# Side-chain chemistry at a nanobody interface with a CopG family protein

Burying a charged side chain strips it of water, a cost that a binding partner must repay with suitable contacts. This problem arises on the target considered here, a CopG family ribbon-helix-helix protein from Actinomycetota, where arginines lie among acidic, polar and nonpolar residues across strands, loops and helices. All structures and binding effects below are computed estimates, not measurements.

Target sequence: MATTRSRRGDRPPSQRRDVGLTVPRWVKAELLDAAAALDRSAGEWVLAAAEEYGRALHDALAEVEVRRRPRVDDATFTALELTPDERDALDDQAVACGLNRSAFVTSVSRLALGEELDAVVAPLVEPG

Starting nanobody (VHH) sequence: EVQLVESGGGLVQAGGSLRLSCVASGITISDDDLAWYRQPPGNERDWVATIVGSDTFYADSVKGRFTVSRDNAKNTLYLQMNSLEPEDTATYYCWDMDNNIWGQGTLVTVSS

Co-folded model of the target and the binder:
Amino acid sequence: MATTRSRRGDRPPSQRRDVGLTVPRWVKAELLDAAAALDRSAGEWVLAAAEEYGRALHDALAEVEVRRRPRVDDATFTALELTPDERDALDDQAVACGLNRSAFVTSVSRLALGEELDAVVAPLVEPG
Amino acid sequence: EVQLVESGGGLVQAGGSLRLSCVASGITISDDDLAWYRQPPGNERDWVATIVGSDTFYADSVKGRFTVSRDNAKNTLYLQMNSLEPEDTATYYCWDMDNNIWGQGTLVTVSS
């Protein structure tokens, strides 16, 4: 849509919506700091993390029983400003990994913040 | 089968109140992260409120007017909506964020 109804600059914030999820408090703090350091929104930062690390996460989870609720203490709410298409793409990646949105975003964010793949995967595995 | 069923919607005058309920069956939601979303007519689904453990979070547009809570004994999530405005008119959905399960929705219409 390229009408006069759009808005502020050529890419108006009104196309983005708050997309809710939960992450560990420390992950939220660190991703916000990392995003700010790059002059990005949290949403843009998370999308980049998903693009960079989503495949590795997917492949690591392909042969394990993924738990319904990851072992994550101290979770808090966060909202990402994403377009509907960005939200849907993120959710599709999550589903492909067998994860809900919150667990997927937490996992790729931890990878992007420098954690090892094994450490990120461990809380996602059903204890059996 | 697992499902979430919202209820409590209806027609209300501006300034009025409603309490929405979301009853879970087939799962226990007491430890889950839960949210309310709403879809105004002709618009996308917007976040309203979230409960994580005992912590609650609200969209700016509803802060101070809406309260999310849960009753674990009844396996139910609630949304108390006070000081309703016509802009609150929407279909309201509950969402179990852990299981990625949505309810069917309950319509709230606020007339002026």
């Amino acid at each position: 849509m390229a009408t006069t109804r759009s808005r502020r600059g050529d890419r108006p914030p009104s196309q983005r919506r708050d997309v809710g999820l939960t992450v560990p408090r420390w992950v939220k703090a660190e991703l916000l700091d990392a995003a700010a350091a790059l002059d990005r929104s949290a949403g843009e930062w998370v999308l980049a993390a998903a693009e960079e690390y989503g495949r590795a996460l997917h492949d690591a989870l392909a042969e394990v029983e993924v738990r319904r609720r990851p072992r994550v203490d101290d979770a808090t709410f966060t909202a990402l400003e994403l377009t509907p298409d960005e939200r849907d793409a993120l959710d599709d990646q999550a589903v492909a990994c067998g994860l809900n949105r919150s667990a997927f975003v937490t996992s790729v964010s931890r990878l992007a913040l420098g954690e090892e793949l094994d450490a990120v995967v461990a809380p996602l595995v059903e204890p059996g | 089968e697992v499902q979430l069923v919202e209820s409590g919607g209806g027609l209300v005058q501006a300034g009025g109140s409603l309490r929405l309920s979301c009853v879970a069956s087939g799962i226990t939601i007491s430890d889950d992260d839960l949210a309310w979303y709403r879809q105004p007519p002709g618009n996308e689904r917007d976040w309203v409120a979230t409960i994580v453990g005992s912590d609650t979070f609200y969209a700016d547009s509803v802060k101070g007017r809406f309260t999310v809570s849960r009753d674990n004994a009844k396996n139910t999530l609630y949304l108390q909506m006070n000081s309703l405005e016509p802009e609150d008119t929407a279909t309201y959905y509950c969402w179990d964020m852990d299981n990625n399960i949505w309810g069917q929705g309950t319509l709230v219409t606020v007339s002026s």

Numbering is sequential along each chain and follows no antibody scheme. All mutations are in the binder, within its complementarity-determining regions (CDRs). Each design is built on and compared with the template, the best sequence up to that point. The first template is the starting nanobody, which has no reliably modelled binding mode.

## Positions across the three binder loops

If Phe57Asn in CDR2 and Asp98Phe in CDR3 are engineered into the binder, the target is predicted to find it a looser partner. One mutation removes an aromatic ring and the other puts a ring in place of a charge. Neither sequence docks convincingly, so contacts cannot explain the decline.

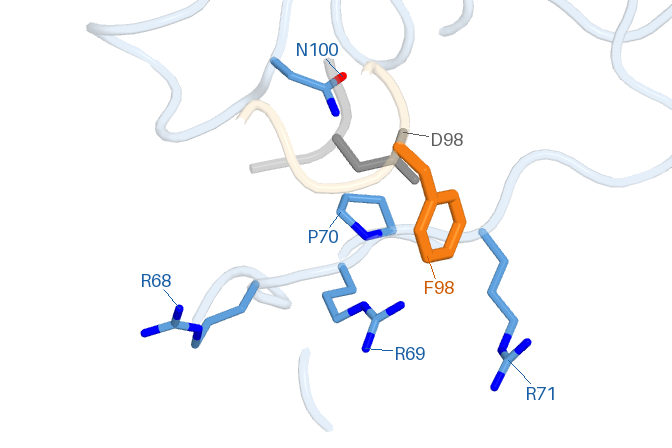
Asp98Phe near target Arg68, Arg69, Arg71 and Asn100, with the old side chain in gray, the new one in orange and target residues in blue. Throughout, dashed lines are the polar contacts of just the one model drawn; the text counts only contacts that most of the models share.

Introduced together, Phe57Ile and Asp98Trp give a predicted affinity that is compromised. Position 57 stays hydrophobic this time, and position 98 receives a still larger ring. The binding mode remains uncertain, and the mutations cannot be judged separately.

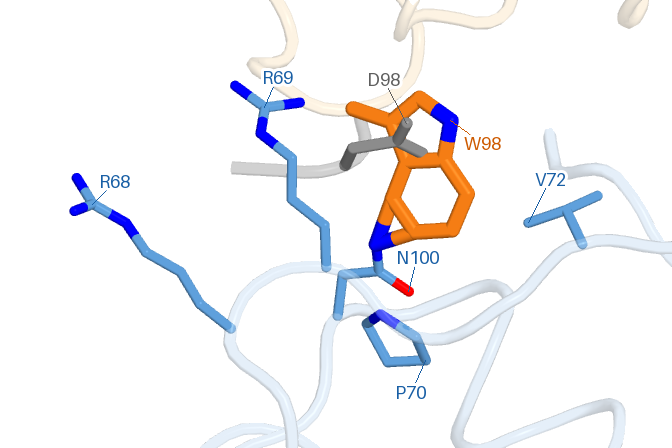
Asp98Trp with target Arg68, Arg69, Val72 and Asn100.

The binder bearing Phe57Lys alone is predicted to underperform the template. A flexible cation may be a poor substitute for the ring against an arginine-rich target, but there is no dependable pose to support that inference.

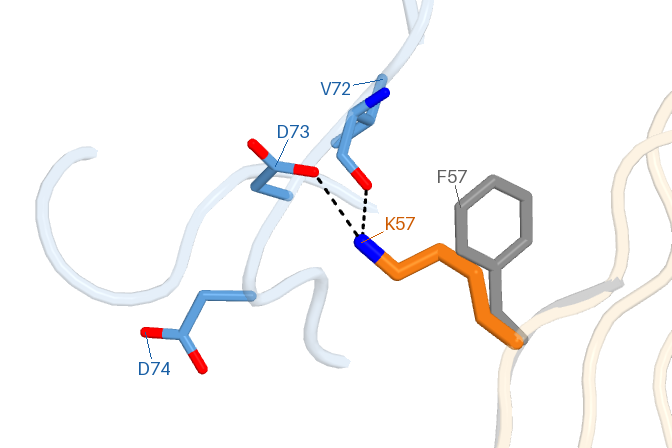
Phe57Lys near target Val72, Asp73 and Asp74, with the old binder laid onto the new pose.

The computed binding call for Asp32Asn in CDR1 with Thr50Lys in CDR2 is a loss. Both mutations make the binder more positive, which could disfavor an approach to arginines, although docking again remains unresolved.

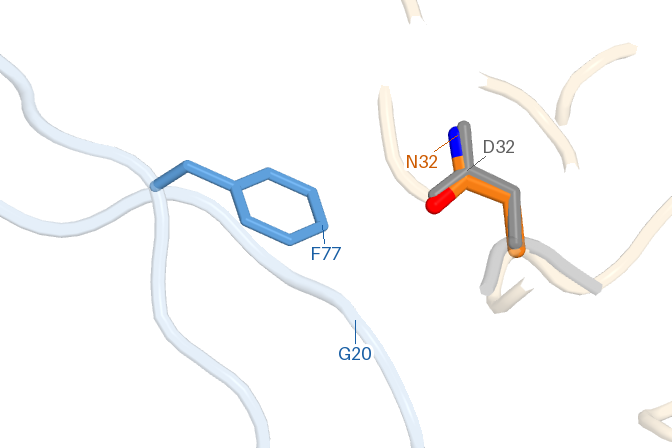
Asp32Asn with target Gly20 and Phe77, the old binder being laid onto the new pose.

Modeling suggests that, upon Asp33Gln in CDR1, the binder roughly retains its affinity. Whereas the aspartate could not be placed reliably, the longer, neutral glutamine lies against Thr22 on a target strand and hydrogen-bonds to it. This contact brings no clear advantage, and the starting sequence remains the template.

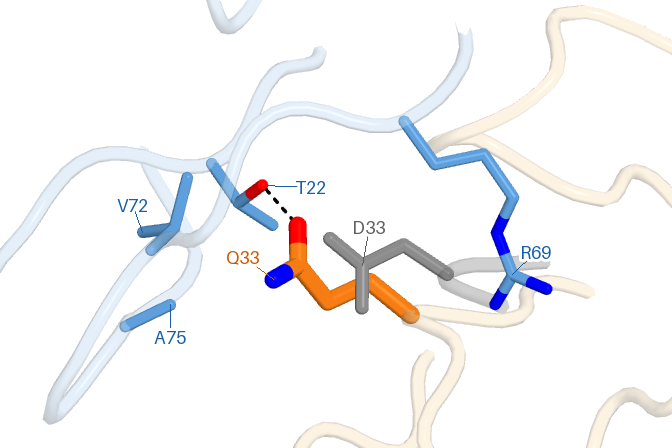
Asp33Gln with target Thr22, Arg69, Val72 and Ala75.

## CDR2 and the target strands

If Thr56Ala and Phe57Tyr are engineered into CDR2, the target is expected to find the binder a much tighter partner. A credible pose now emerges, with Tyr57 resting on target Phe77, a pairing that lets two aromatic rings bury each other's surface. Ala56 makes no persistent contact with the target but could influence the shape of the loop, so the gain belongs to the pair. This design becomes the template.

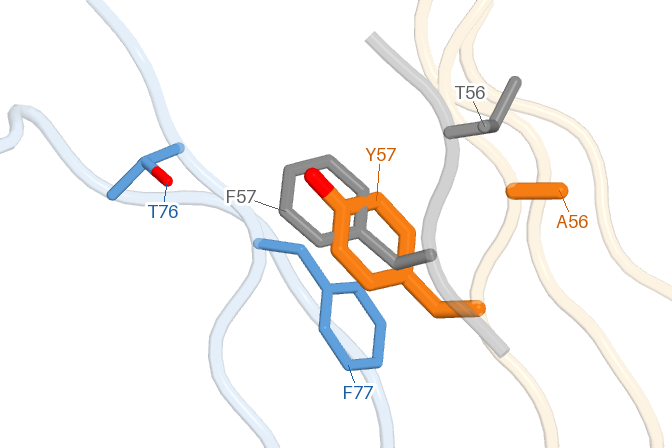
Phe57Tyr and Thr56Ala with target Thr76 and Phe77.

Introduced into this template, Val52Leu in CDR2 and Asn99Asp in CDR3 give a predicted affinity that is severely compromised. Val52 had packed against target Thr22, and Asn99 had hydrogen-bonded to target Arg68. Although an aspartate might seem well suited to an arginine, the variant has no reliable pose. Either the new charge or the longer, differently branched leucine could be responsible.

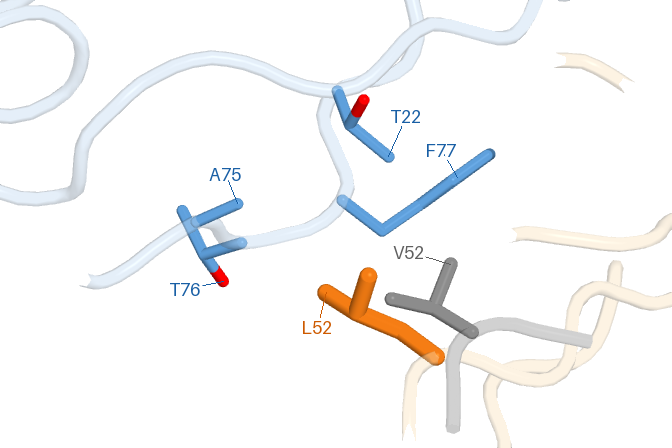
Val52Leu with target Thr22, Ala75, Thr76 and Phe77.

## CDR1, CDR3 and the target's arginine loop

The binder bearing Asp32Ala in CDR1 is predicted to fall far below the template. The aspartate forms a salt bridge with Arg69 in a target loop, which a methyl group cannot replace, and without it the binding mode becomes uncertain. Because this mutation stands alone, it is good evidence that the carboxylate helps anchor the modelled complex.

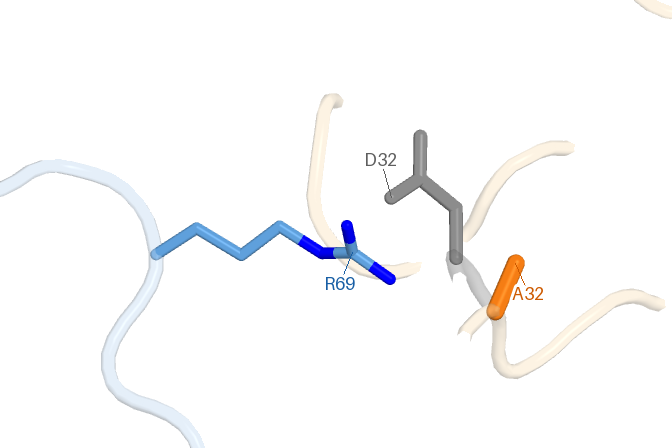
Asp32Ala with target Arg69.

The computed call for Asp31Glu in CDR1 with Met97Ser in CDR3 is a loss of binding. Position 31 merely trades a glancing contact with target Arg71 for one with Arg69. Met97 had packed against target Leu21, whereas Ser97 makes a backbone hydrogen bond to target Asn100. Elsewhere, binder Val52 leaves target Thr22, and binder Asp98 loses its own backbone bond to target Asn100. Reduced nonpolar packing is a plausible cause, though neither mutation is isolated.

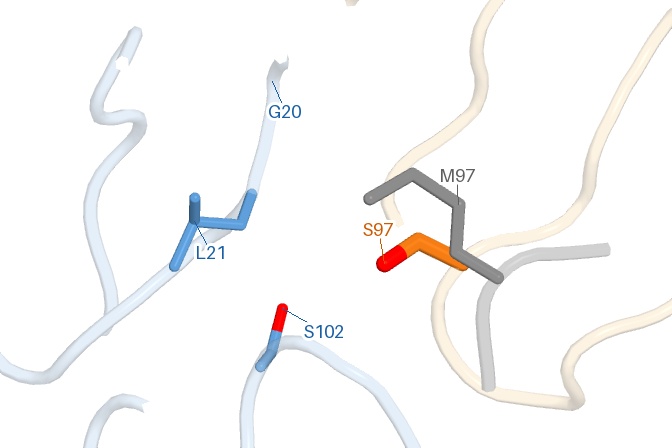
Met97Ser with target Gly20, Leu21 and Ser102.

Modeling suggests that, upon Asp98Ile in CDR3, the binder gains affinity. The aspartate had both packed against target Arg69 and formed a salt bridge with it. Isoleucine gives up the bridge but keeps the packing and the backbone hydrogen bond to target Asn100, while binder Asn99 gains a hydrogen bond to Arg69. With binder Asp32 already pairing with that arginine, covering its aliphatic stem may be worth more than burying another carboxylate. Ile98 is carried forward.

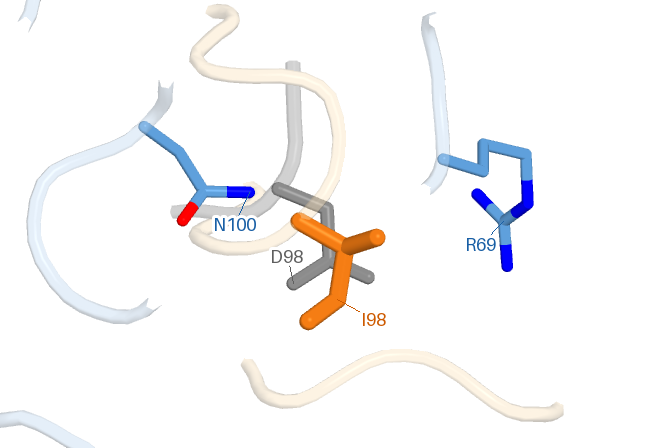
Asp98Ile with target Arg69 and Asn100.

## The surface around target Phe77 and Leu21

If Thr50Tyr and Tyr57Asp are engineered into CDR2, the target is predicted to find the binder a far looser partner. Both original residues pack against target Phe77, and the variant no longer docks reliably. Added bulk at 50 may crowd that ring, while a carboxylate at 57 offers it little nonpolar surface.

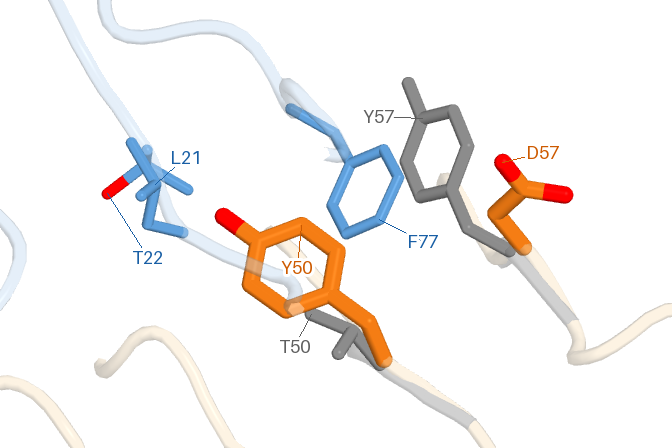
Thr50Tyr and Tyr57Asp with target Leu21, Thr22 and Phe77, the variant being laid onto the earlier design's pose.

Introduced together, Val52Leu and Tyr57Phe give a modelled affinity that is sharply reduced. Leu52 keeps the contact with target Thr22 and extends to Ala75 and Thr76, while Phe57 still meets target Phe77. Binder Asn99, however, loses its hydrogen bond to target Arg69. These changes do not readily explain so large a decline. Leucine has now appeared in two much weaker designs, but the missing tyrosine hydroxyl could also matter.

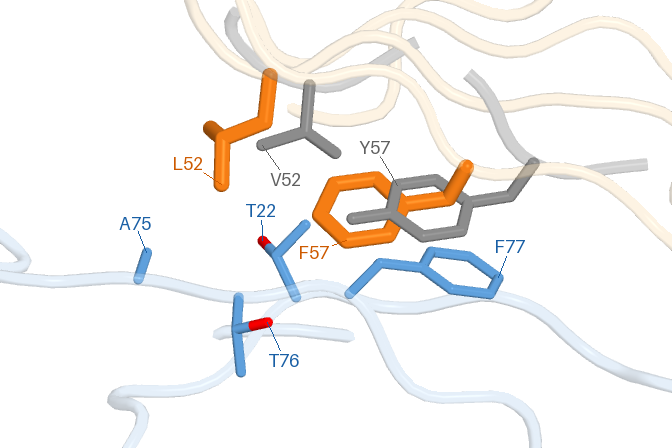
Val52Leu and Tyr57Phe with target Thr22, Ala75, Thr76 and Phe77.

The binder bearing Tyr57Ile and Met97His is predicted to underperform the template by a wide margin. The mutations replace the ring against target Phe77 and the flexible, nonpolar chain against target Leu21, and no convincing pose survives. A branched aliphatic residue and a polar imidazole presumably fit these surfaces less well, though their shares of the loss are unknown.

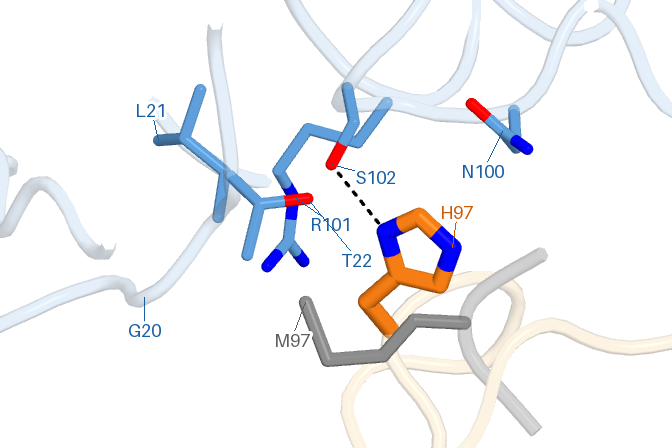
Met97His with target Gly20, Leu21, Thr22, Asn100, Arg101 and Ser102.

## Binder residues around target Arg69

The computed binding call for Asp32Leu in CDR1 with Asn100Asp in CDR3 is a large loss. The salt bridge to target Arg69 disappears, as does the light contact of binder Asn100 with target Val95, and neither new residue engages the target steadily. In the framework, Tyr37 switches its hydrogen bond from target Arg101 to the Gly20 backbone, and Arg45 loses its backbone bond to target Arg87. Binder Val52 also leaves target Thr22. Together with Asp32Ala, this suggests that a nonpolar side chain cannot stand in for the acid at 32.

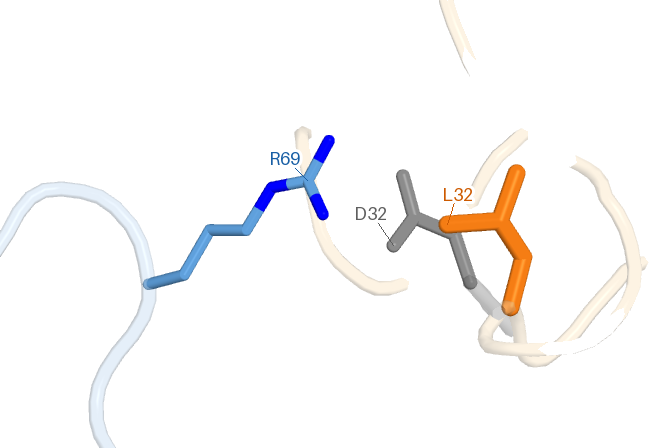
Asp32Leu with target Arg69.

Modeling suggests that, upon Asn99Gly in CDR3, the binder gains affinity. Glycine gives up the hydrogen bond to target Arg69 and only brushes that residue, and binder Asp33 loses its packing on target Thr22. In exchange, binder Asp96 forms a salt bridge with Arg69. Removing the side chain may provide the room or backbone freedom for this charged pairing. Gly99 joins the template.

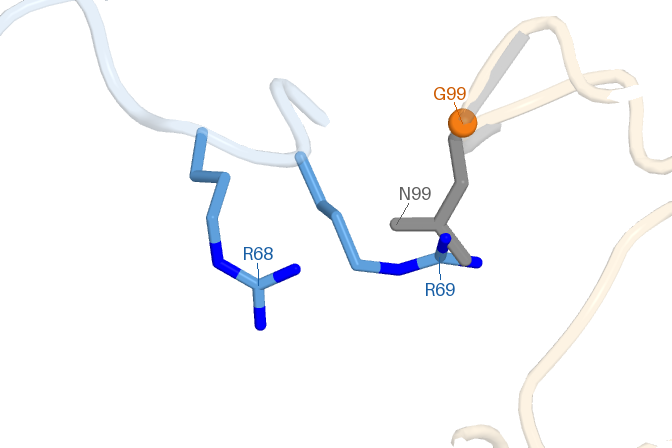
Asn99Gly with target Arg68 and Arg69.

## Target Thr22 and neighboring surfaces

If Thr50Phe is engineered into CDR2, the target is expected to find the binder a looser partner. Phenylalanine keeps threonine's contact with target Phe77 and adds Gly20, while binder Val52 reaches target Ala75. Farther away, binder Arg45 loses its backbone bond to target Arg87, and binder Trp95 comes off target Arg101. The larger ring seems to gain local packing at the expense of the wider fit.

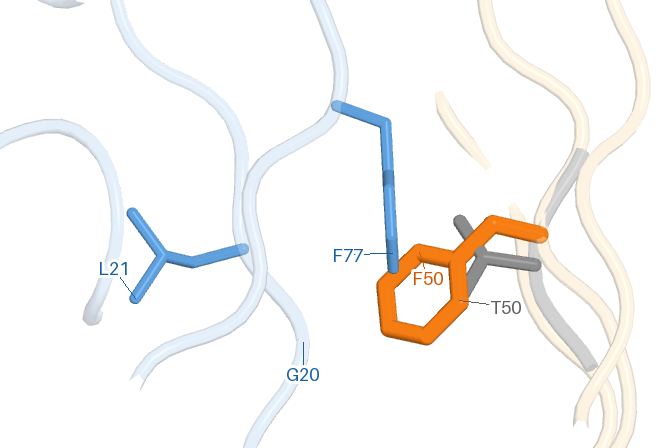
Thr50Phe with target Gly20, Leu21 and Phe77.

Introduced into the binder, Val52Ile gives a predicted affinity that is essentially conserved. Isoleucine preserves the packing on target Thr22 and also reaches Phe77. It shares valine's branching at the beta carbon, which may be why it is tolerated where the leucine designs fare poorly. The template keeps Val52.

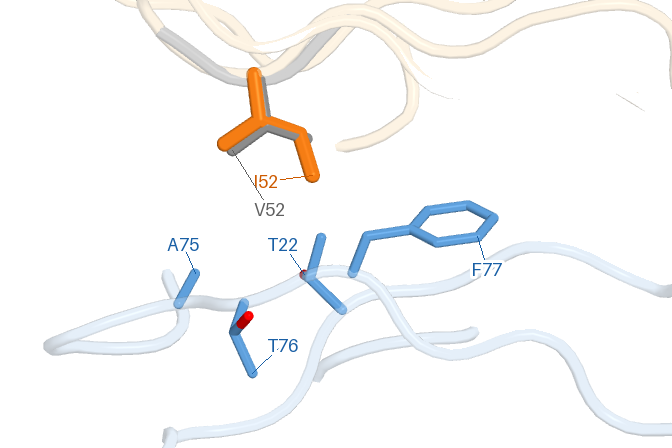
Val52Ile with target Thr22, Ala75, Thr76 and Phe77.

The binder bearing Asp33Glu in CDR1 and Trp95Gln in CDR3 is predicted to outperform the template. Asp33 only grazed target Thr22, whereas glutamate, longer by a methylene, packs against it and forms a hydrogen bond. Trp95 had rested on target Arg101, but Gln95 has no lasting target contact. The improved reach at 33 is a tempting explanation, yet glutamine made the same contacts in the starting sequence without clear benefit, and removing the bulky indole may also help. Both mutations are carried forward.

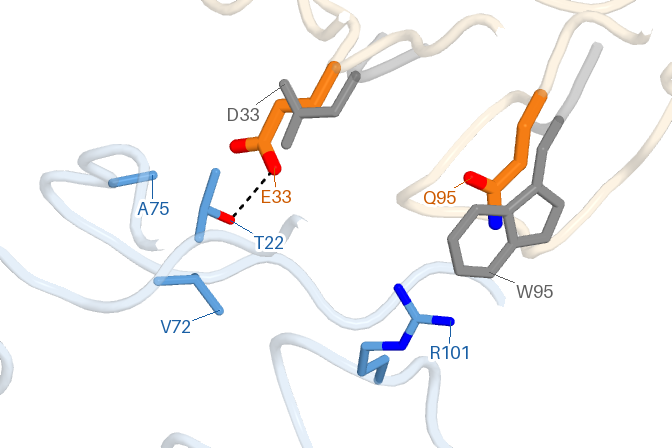
Asp33Glu and Trp95Gln with target Thr22, Val72, Ala75 and Arg101.

The computed binding call for Tyr57Met in CDR2 with Asp96Ile in CDR3 is a large loss. Methionine spreads from target Phe77 onto Thr78 and Ala79, but Ile96 forfeits the salt bridge to target Arg69 and finds no stable partner. The pose shifts: binder Ile27 and Asp32 engage target Arg68, and binder Thr28 makes a backbone hydrogen bond to Arg69. Meanwhile, binder Asp31 loses its backbone bond to target Arg71, and framework Glu44 loses both its salt bridge to target Arg87 and its unfavorable proximity to Asp88. The new contacts apparently do not compensate for those lost.

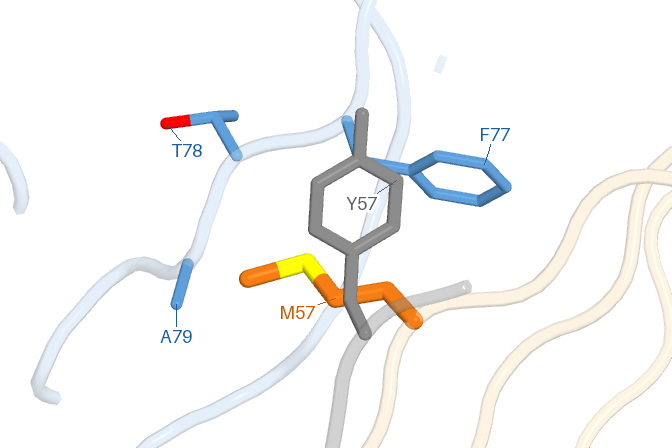
Tyr57Met with target Phe77, Thr78 and Ala79.

## The assembled interface

The best design overall combines Asp33Glu, Thr56Ala, Phe57Tyr, Trp95Gln, Asp98Ile and Asn99Gly. It is predicted to bind far better than the starting nanobody, and its interface is modelled with confidence.

Final sequence: EVQLVESGGGLVQAGGSLRLSCVASGITISDDELAWYRQPPGNERDWVATIVGSDAYYADSVKGRFTVSRDNAKNTLYLQMNSLEPEDTATYYCQDMIGNIWGQGTLVTVSS

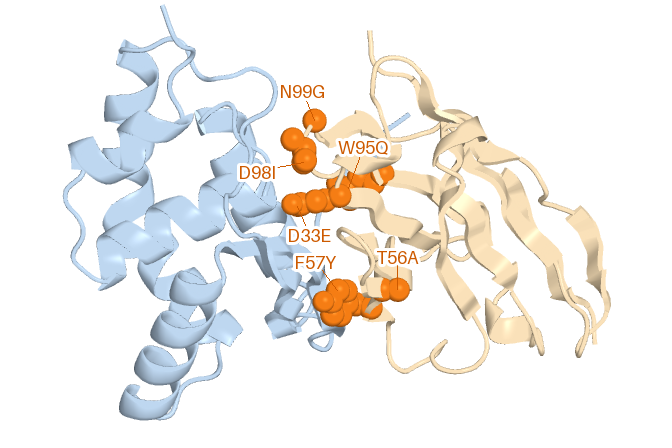
The whole final complex, with the target in pale blue, the binder in pale orange and side chains that differ from the start as orange spheres.

On the target's arginine loop, the predictions favor a division of labor. Binder Asp32 and Asp96 pair with the charge of Arg69, Ile98 packs against Arg69 and Arg71, and a glycine at 99 appears to make room. Backbone hydrogen bonds from binder Asp31 to target Arg71 and from Ile98 to target Asn100 complete this region.

On the strands, the predictions favor closely fitted packing. Target Phe77 takes tyrosine at binder position 57 and a small threonine at 50, supported by framework Trp47, which also meets target Asp18. Target Leu21 is served by methionine at 97, and Thr22 by a glutamate at 33 long enough to hydrogen-bond to it. Valine or isoleucine suits position 52.

The unmutated framework adds a hydrogen bond from Tyr37 to target Arg101, a salt bridge from Asp46 to target Arg17 and a backbone bond from Arg45 to target Arg87. Binder Glu44 packs on target Pro84 and pairs with Arg87, despite lying near the like charge of Asp88.

The predictions disfavor removing the acid at 32 or placing an aromatic ring at 50. With less certainty, since these changes come in pairs, they also disfavor leucine at 52, polar residues at 97, and replacing Tyr57 or Asp96. Additional local contacts are best judged by whether the rest of the modelled interface stays in place.